The target is an archaeal RNA 2',3'-cyclic phosphodiesterase.

Target sequence: MRAFISLDLPAEIIKEIKKIQNALPKFVGKKTESENLHLTLKFLGEVSEEKIEQIRENLKKIKLSPRDDSSKDIQGGHENLQAGDTAVPSGEPQKFQVSIDSIGVFSKKVIRIVWLHLTNCDALQREIDEKLSDLFGKEQRFMGHLTIARVKNIKNSPRDDSSKDDTAVPSGEPKKEFLEKLKKIKIPKINFMVENFKLKSSTFKSEGPVYEDIEIYNLK

Starting binder: ELRFYPFKYSPEEAKKIAKQYARYIIGGDEFDLENLGDVKDLVQILLGVDDEEEIERIAKKYFPKQ

This is the structural model for those sequences.
Amino acid sequence: MRAFISLDLPAEIIKEIKKIQNALPKFVGKKTESENLHLTLKFLGEVSEEKIEQIRENLKKIKLSPRDDSSKDIQGGHENLQAGDTAVPSGEPQKFQVSIDSIGVFSKKVIRIVWLHLTNCDALQREIDEKLSDLFGKEQRFMGHLTIARVKNIKNSPRDDSSKDDTAVPSGEPKKEFLEKLKKIKIPKINFMVENFKLKSSTFKSEGPVYEDIEIYNLK
Amino acid sequence: ELRFYPFKYSPEEAKKIAKQYARYIIGGDEFDLENLGDVKDLVQILLGVDDEEEIERIAKKYFPKQ
Repeated sequence: MRAFISLDLPAEIIKEIKKIQNALPKFVGKKTESENLHLTLKFLGEVSEEKIEQIRENLKKIKLSPRDDSSKDIQGGHENLQAGDTAVPSGEPQKFQVSIDSIGVFSKKVIRIVWLHLTNCDALQREIDEKLSDLFGKEQRFMGHLTIARVKNIKNSPRDDSSKDDTAVPSGEPKKEFLEKLKKIKIPKINFMVENFKLKSSTFKSEGPVYEDIEIYNLK
Repeated sequence: ELRFYPFKYSPEEAKKIAKQYARYIIGGDEFDLENLGDVKDLVQILLGVDDEEEIERIAKKYFPKQ
């Protein structure tokens, strides 16, 4: 089966993202559909039933603390319960807050992907990589982001180049104007609590991919 | 403010990642390796390439239709 590990977004956050998508400058291309708005933490690819069981067992061992749980031994035990202390004993992974705080592109010269930055995802992604390191390579350059639009062309009208491949956008003014308008989009600080992460499968259907939850890992 | 952060893998690493996932990529979007436009998007995401001709050359060389 084809598997991956992800964070789903609350419905109210998806509504906020749609407002940002509607504020994008005109372009030829596609906005990411609401049902596809999720953060993938790790792709696992095609995996056997036996490998799925190993993945499930390893994911149960994830520890997620404000820093890392190795500092617990330095503090002299897990009974450190003072108010305002967010350190959780090493046996329980903690819920954490994610912010969507900025909009970005991968290249100023070749604009193909418009994305939103998600904060604070690195610690969980790193733990997933560590717990699966015997089975999969690590993500060397993880950055929490969410694609909201795929740009094929930027001209006087985004609709003028409806079916062409994504050959180089002609020089200059439309592309520079698009970037200037992106810079002016105000991204309100959108916050939500991550309460779980999921192991999912993907099956391709004629109408597109269908995702199914294999297991939900609740954070404390 | 406008954020810039490309992922940068070697072409061989990018090919392995794309083949392994076939229709998935980091960021919650789906890429069809039989669609040149999707493969170009993948090349930009994975390699951080700034040049459209270089993106197309890499896409055709390292991500041929299966």

Every structure and outcome here is a computed prediction, with no binding measurement behind it.

Q: What does Y21L+D29N+E52L, spanning a loop, strand 2 and helix 3, do to the starting binder?

A: It ranks lower, and the start remains the running best. Binder Y21 hydrogen-bonds to the backbone of target F43, while binder D29 and E52 form salt bridges with target R150 and R112. The variant cannot be placed reliably. Losing a hydroxyl and two negative charges may explain this, but their effects cannot be separated.

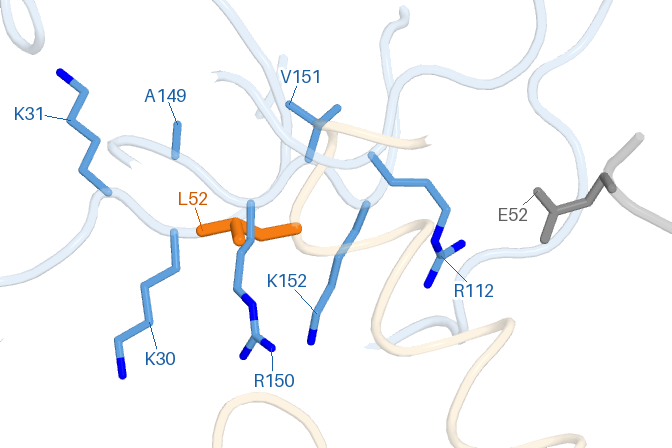
E52L overlaid on the earlier pose near target R112, R150 and K152, with the old side chain gray, the new one orange and target residues blue. Dashes in these pictures mark polar contacts in a single prediction; the description keeps to bonds found in a majority of the models.

Q: How does the loop mutation Y9E fare?

A: It ranks higher and becomes the running best. The tyrosine only grazes target E139, Q140 and R141, whereas the glutamate forms a salt bridge with that arginine. Charge pairing plausibly helps, though the binder also shifts, and its Y5 gains a backbone hydrogen bond with target V105.

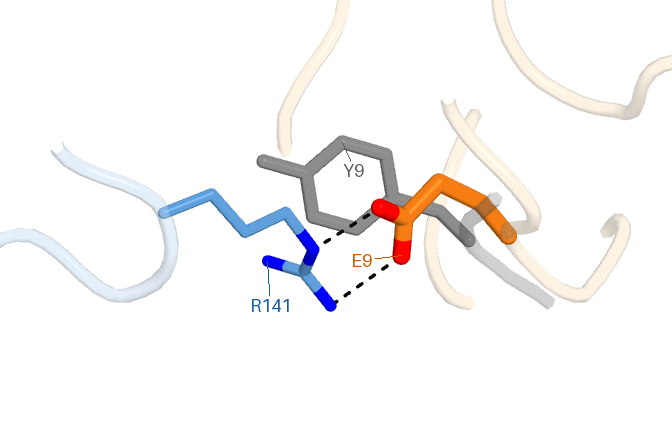
Y9E beside target R141.

Q: With Y9E in place, what comes of F7Y in the same loop?

A: The design ranks lower, so the mutation is dropped. The phenylalanine rests against target F106 and R141, but the tyrosine just brushes the latter. The binder moves, and its L2 leaves target I103, L179 and L182, suggesting a cost in hydrophobic packing.

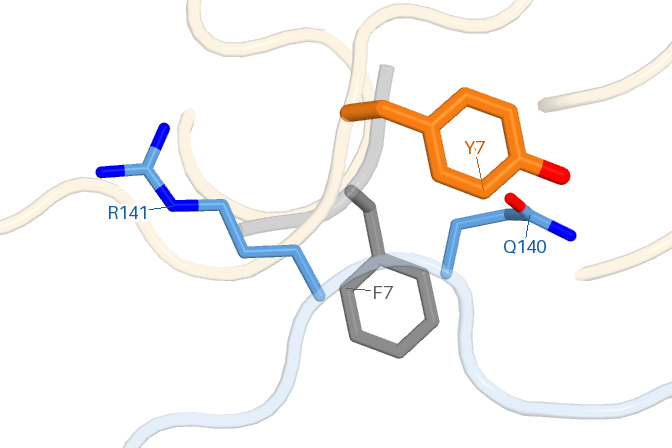
F7Y with target Q140 and R141.

Q: What about E30N, in strand 2?

A: This too ranks lower than the running best. Binder E30 forms a salt bridge with target K152, which a shorter, neutral asparagine cannot reproduce. That is a likely cause, although the variant has no dependable model to inspect.

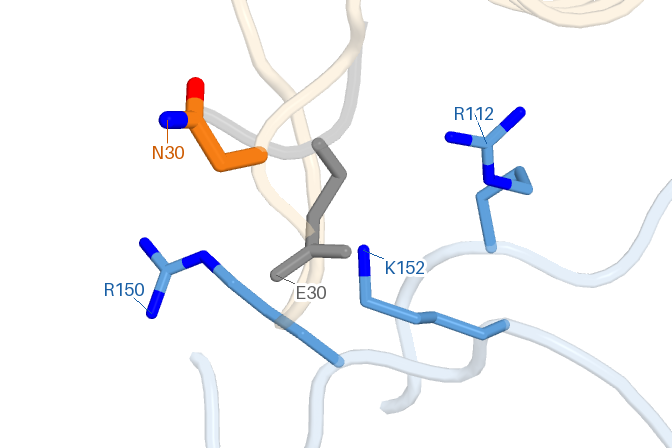
E30N overlaid on the earlier pose near target R112, R150 and K152.

Q: Where does Y21H+I25W+D50Y, in two loops and strand 1, land?

A: Far lower. In the running best, binder Y21 hardly meets the target, while binder I25 and D50 lie against target F106 and K109. Bulky rings at 25 and 50 might crowd these sites, but the variant's placement is too uncertain to tell.

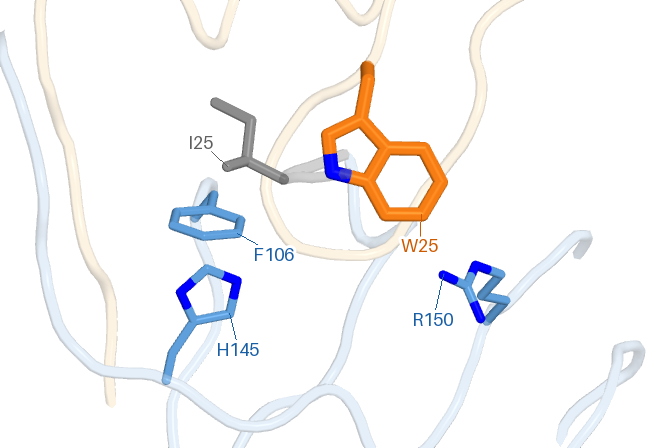
I25W overlaid on the earlier pose near target F106, H145 and R150.

Q: What happens with the loop mutations F7Y+K8N+A22S?

A: The design ranks far higher, and all three are carried forward. Where binder F7 leans on target F106 and R141, the tyrosine sits against target R141, M143 and H145, hydrogen-bonding to the histidine and the methionine's backbone. Binder positions 8 and 22 go from no steady contact to grazing target R141 and R2. The pose shifts, and binder E9 loses its salt bridge.

Tyrosine seems to suit this partly polar site by offering both a ring and a hydroxyl. Yet F7Y alone ranks lower, so the credit belongs to the combination.

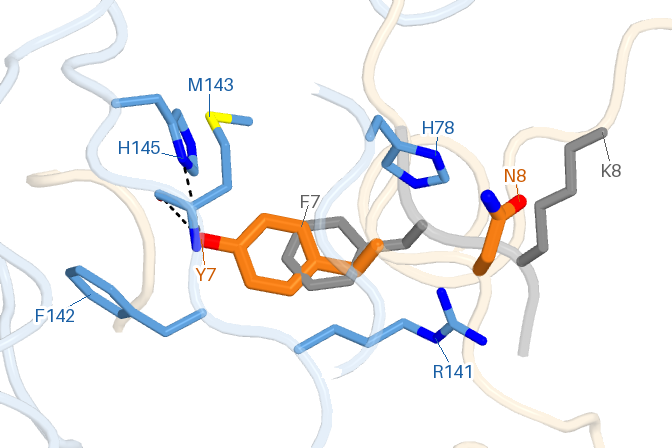
F7Y+K8N with target R141, F142, M143 and H145.

Q: How does I26E, in strand 1, compare with this running best?

A: It ranks far lower. Binder I26 makes only light contact with target T40 and H145, and the glutamate variant finds no convincing position. Such slight contacts do not explain the drop, though a charge might disturb the binder's own packing.

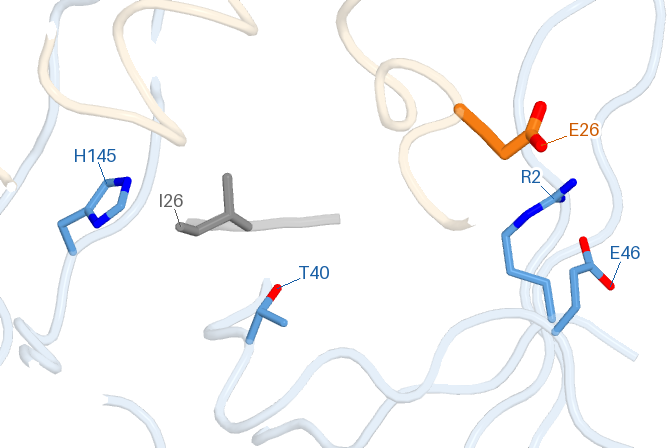
I26E overlaid on the earlier pose near target R2, T40, E46 and H145.

Q: And Y24T, on the same strand?

A: The result is a far lower rank. The tyrosine lies against target F43, while the small threonine makes no lasting contact. Binder G27 also loses its backbone hydrogen bond with target T147, so the ring may help seat this whole segment.

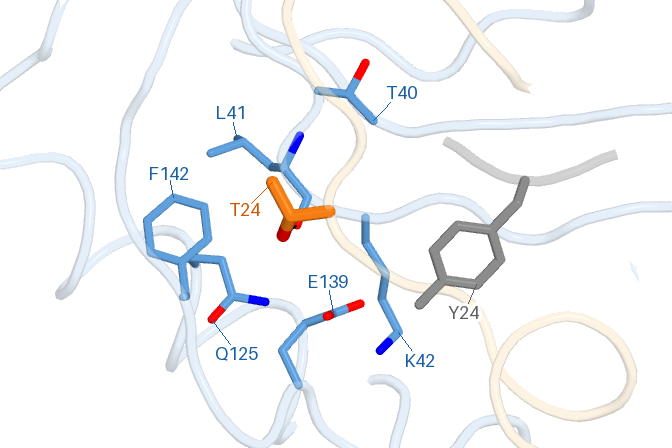
Y24T with target T40, L41, K42 and F142.

Q: What does F31H+I45Y+D51N, in strand 2, helix 2 and a loop, bring?

A: It ranks far lower, with no trustworthy arrangement of the complex. In the running best, binder F31 meets target R150, binder I45 nestles against target F106 and I113, and binder D51 skims target V110. Making two hydrophobic contacts more polar could be costly, but this round isolates neither.

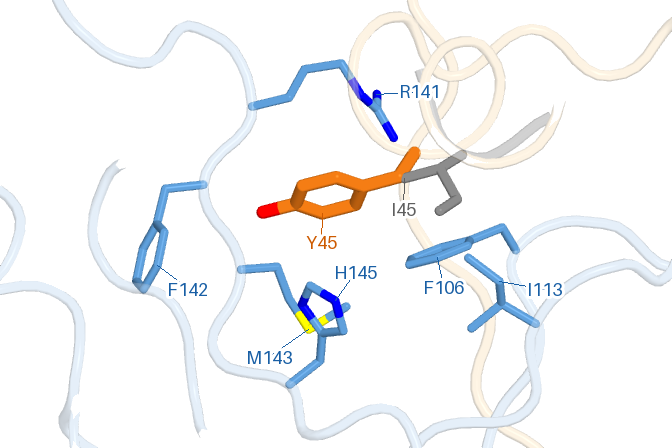
I45Y with target F106, I113, M143 and H145.

Q: What does the loop mutation D50Y do by itself?

A: Alone, it ranks far lower. The aspartate lies beside target K109, the tyrosine contacts target S107 instead, and binder L2 loses touch with target I103. The ring may fit poorly, though these modest changes hardly account for so large a fall.

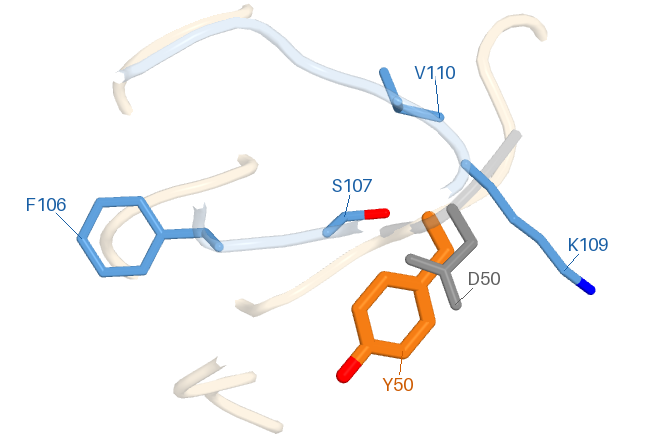
D50Y with target F106, S107, K109 and V110.

Q: How about F4Y+R23G+Q44N, in the opening loop, strand 1 and helix 2?

A: This variant ranks far lower and cannot be positioned with confidence. Beforehand, binder F4 contacts target V105 and K108, and binder R23 contacts target F204 and the like-charged R2. Binder Q44 rests on target F106 and R112 and hydrogen-bonds to the target backbone at V110 and R112. Asparagine may be too short for those bonds, and glycine may loosen the strand, but no mutation is tested alone.

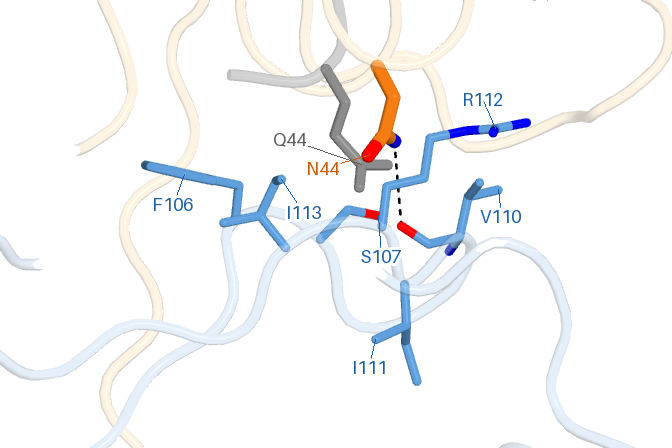
Q44N with target F106, V110, I111 and R112.

Q: Back at loop position 50, what follows from D50T?

A: It ranks about level, and the running best keeps its aspartate. Contact with target K109 gives way to glancing contacts with target F106, S107, K109 and V110, and binder Y7 loses its packing against target H145. Taken with D50Y, this suggests that size matters more than charge here.

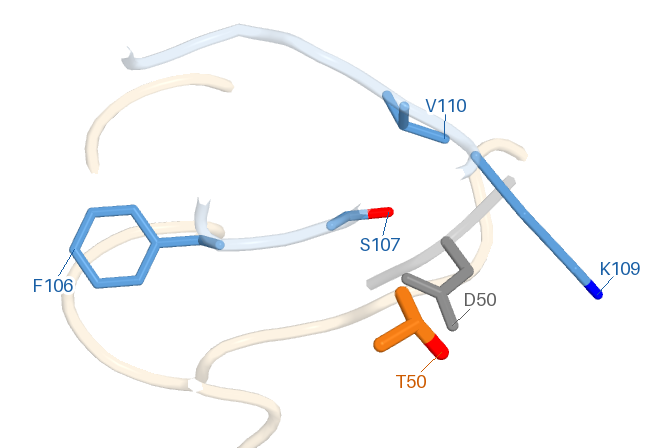
D50T with target F106, S107, K109 and V110.

Q: Where does F4I+R23E+K40Y, in the opening loop, strand 1 and helix 2, stand?

A: It ranks far lower. The mutations replace the binder's ring against target V105 and K108, its arginine beside target R2 and F204, and its lysine along target R112. Glutamate near target R2 looks attractive on paper, but no reliable complex emerges, and the other mutations could mask any benefit.

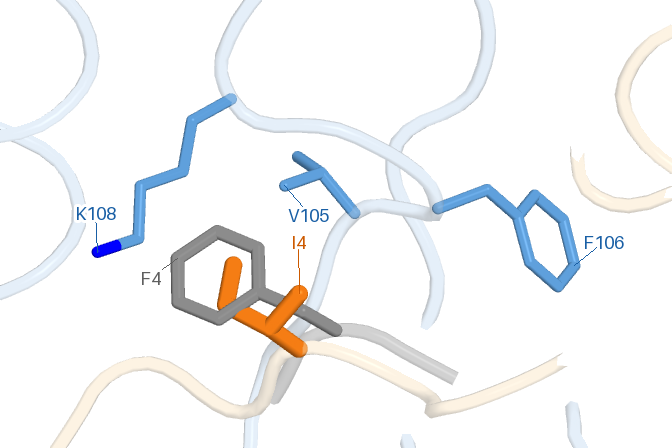
F4I with target V105, F106 and K108.

Q: What is the effect of K40T, in helix 2?

A: The design ranks far lower. The lysine lies along target R112 despite their like charges, whereas threonine scarcely reaches it. Binder G37 loses its backbone hydrogen bond to that arginine, and binder Q44 trades packing against target F106 for V110. A short, beta-branched residue may suit both the contact and the helix poorly.

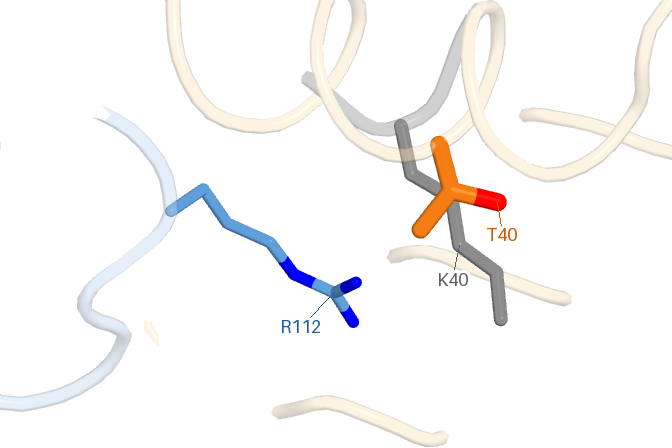
K40T beside target R112.

Q: How does D29I+L36Y+G37E, across strand 2 and helix 2, turn out?

A: It ranks far lower than the running best. Binder I29 touches target T147 and R150 but lacks the aspartate's salt bridge to the latter. Binder position 36 has no steady contact either way, and binder E37 keeps the backbone bond to target R112 while adding a salt bridge. Backbone hydrogen bonds from binder G28 and E30 to target T40 and R150 disappear. The new charge pair apparently cannot offset the other changes.

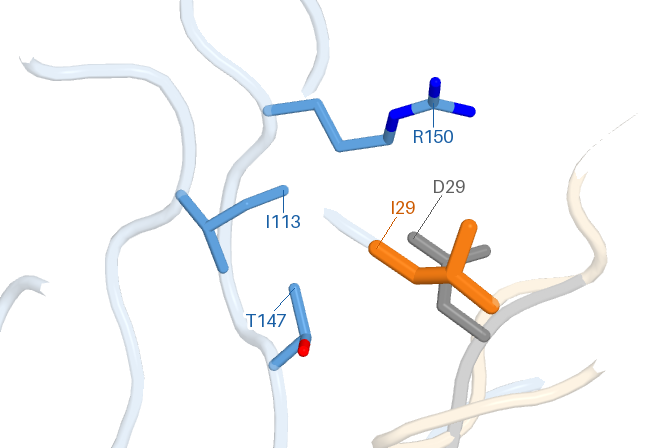
D29I with target I113, T147 and R150.

Q: What does P6N do in the opening loop?

A: It ranks higher and is kept. The proline brushes target F106, while the asparagine has no steady target partner. Binder L2 gains contact with target V105, and binder R3 loses packing against target S102. The contacts leave the gain largely unexplained, though removing proline's rigid ring may let the loop settle better.

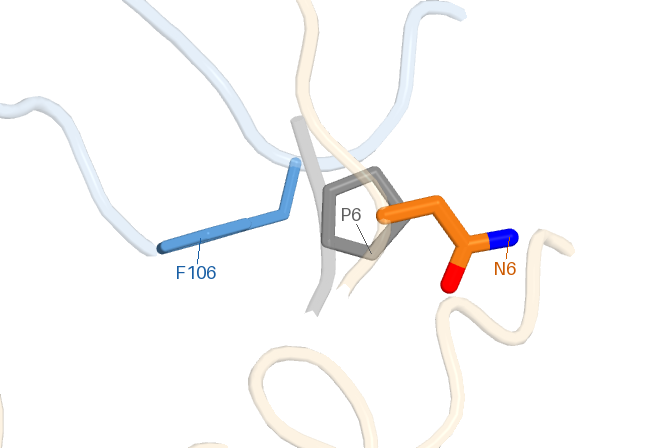
P6N beside target F106.

The best design overall carries P6N+F7Y+K8N+Y9E+A22S. It ranks far higher than the start, and its interface is predicted with confidence.

Final binder: ELRFYNYNESPEEAKKIAKQYSRYIIGGDEFDLENLGDVKDLVQILLGVDDEEEIERIAKKYFPKQ

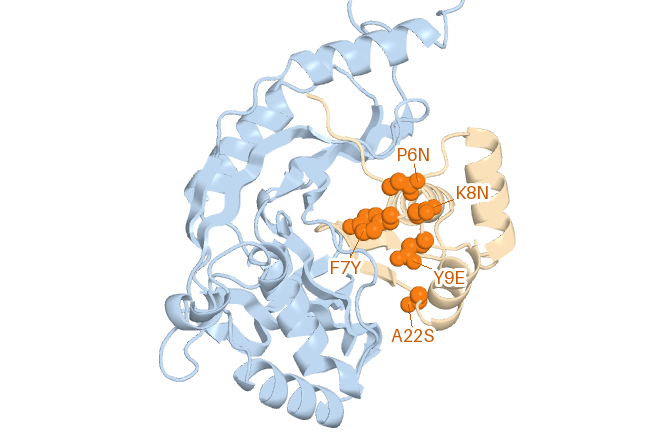
The whole final complex, with the target pale blue, the binder pale orange and side chains that differ from the start as orange spheres.

The predictions favor an opening loop that combines hydrophobic packing with backbone pairing. Binder L2 sits against target I103, V105, L179 and L182, binder R3 pairs with the target backbone, and binder F4 and Y5 add aromatic contacts. Tyrosine at binder position 7 hydrogen-bonds to target M143 and H145, but is favored only in the round that also brings K8N+A22S. Asparagine at binder position 6 and glutamate at 9 each improve the rank, although neither contacts the target steadily in the final model.

Further along, the models favor an aromatic ring at binder position 24 against target F43, isoleucine over glutamate at 26, and lysine over threonine at 40. Binder Q44 and I45 cover target F106, and the binder's acidic D29, E30, D38, D41 and E52 meet the target's basic R2, R112, R150 and K152. Among those acids, only E30 is mutated alone, and it outranks its neutral replacement.

The predictions argue against neutralizing that acidic set, shortening the side chains that reach target F43 and R112, or putting a bulky ring at binder position 50, where aspartate and threonine serve about equally well.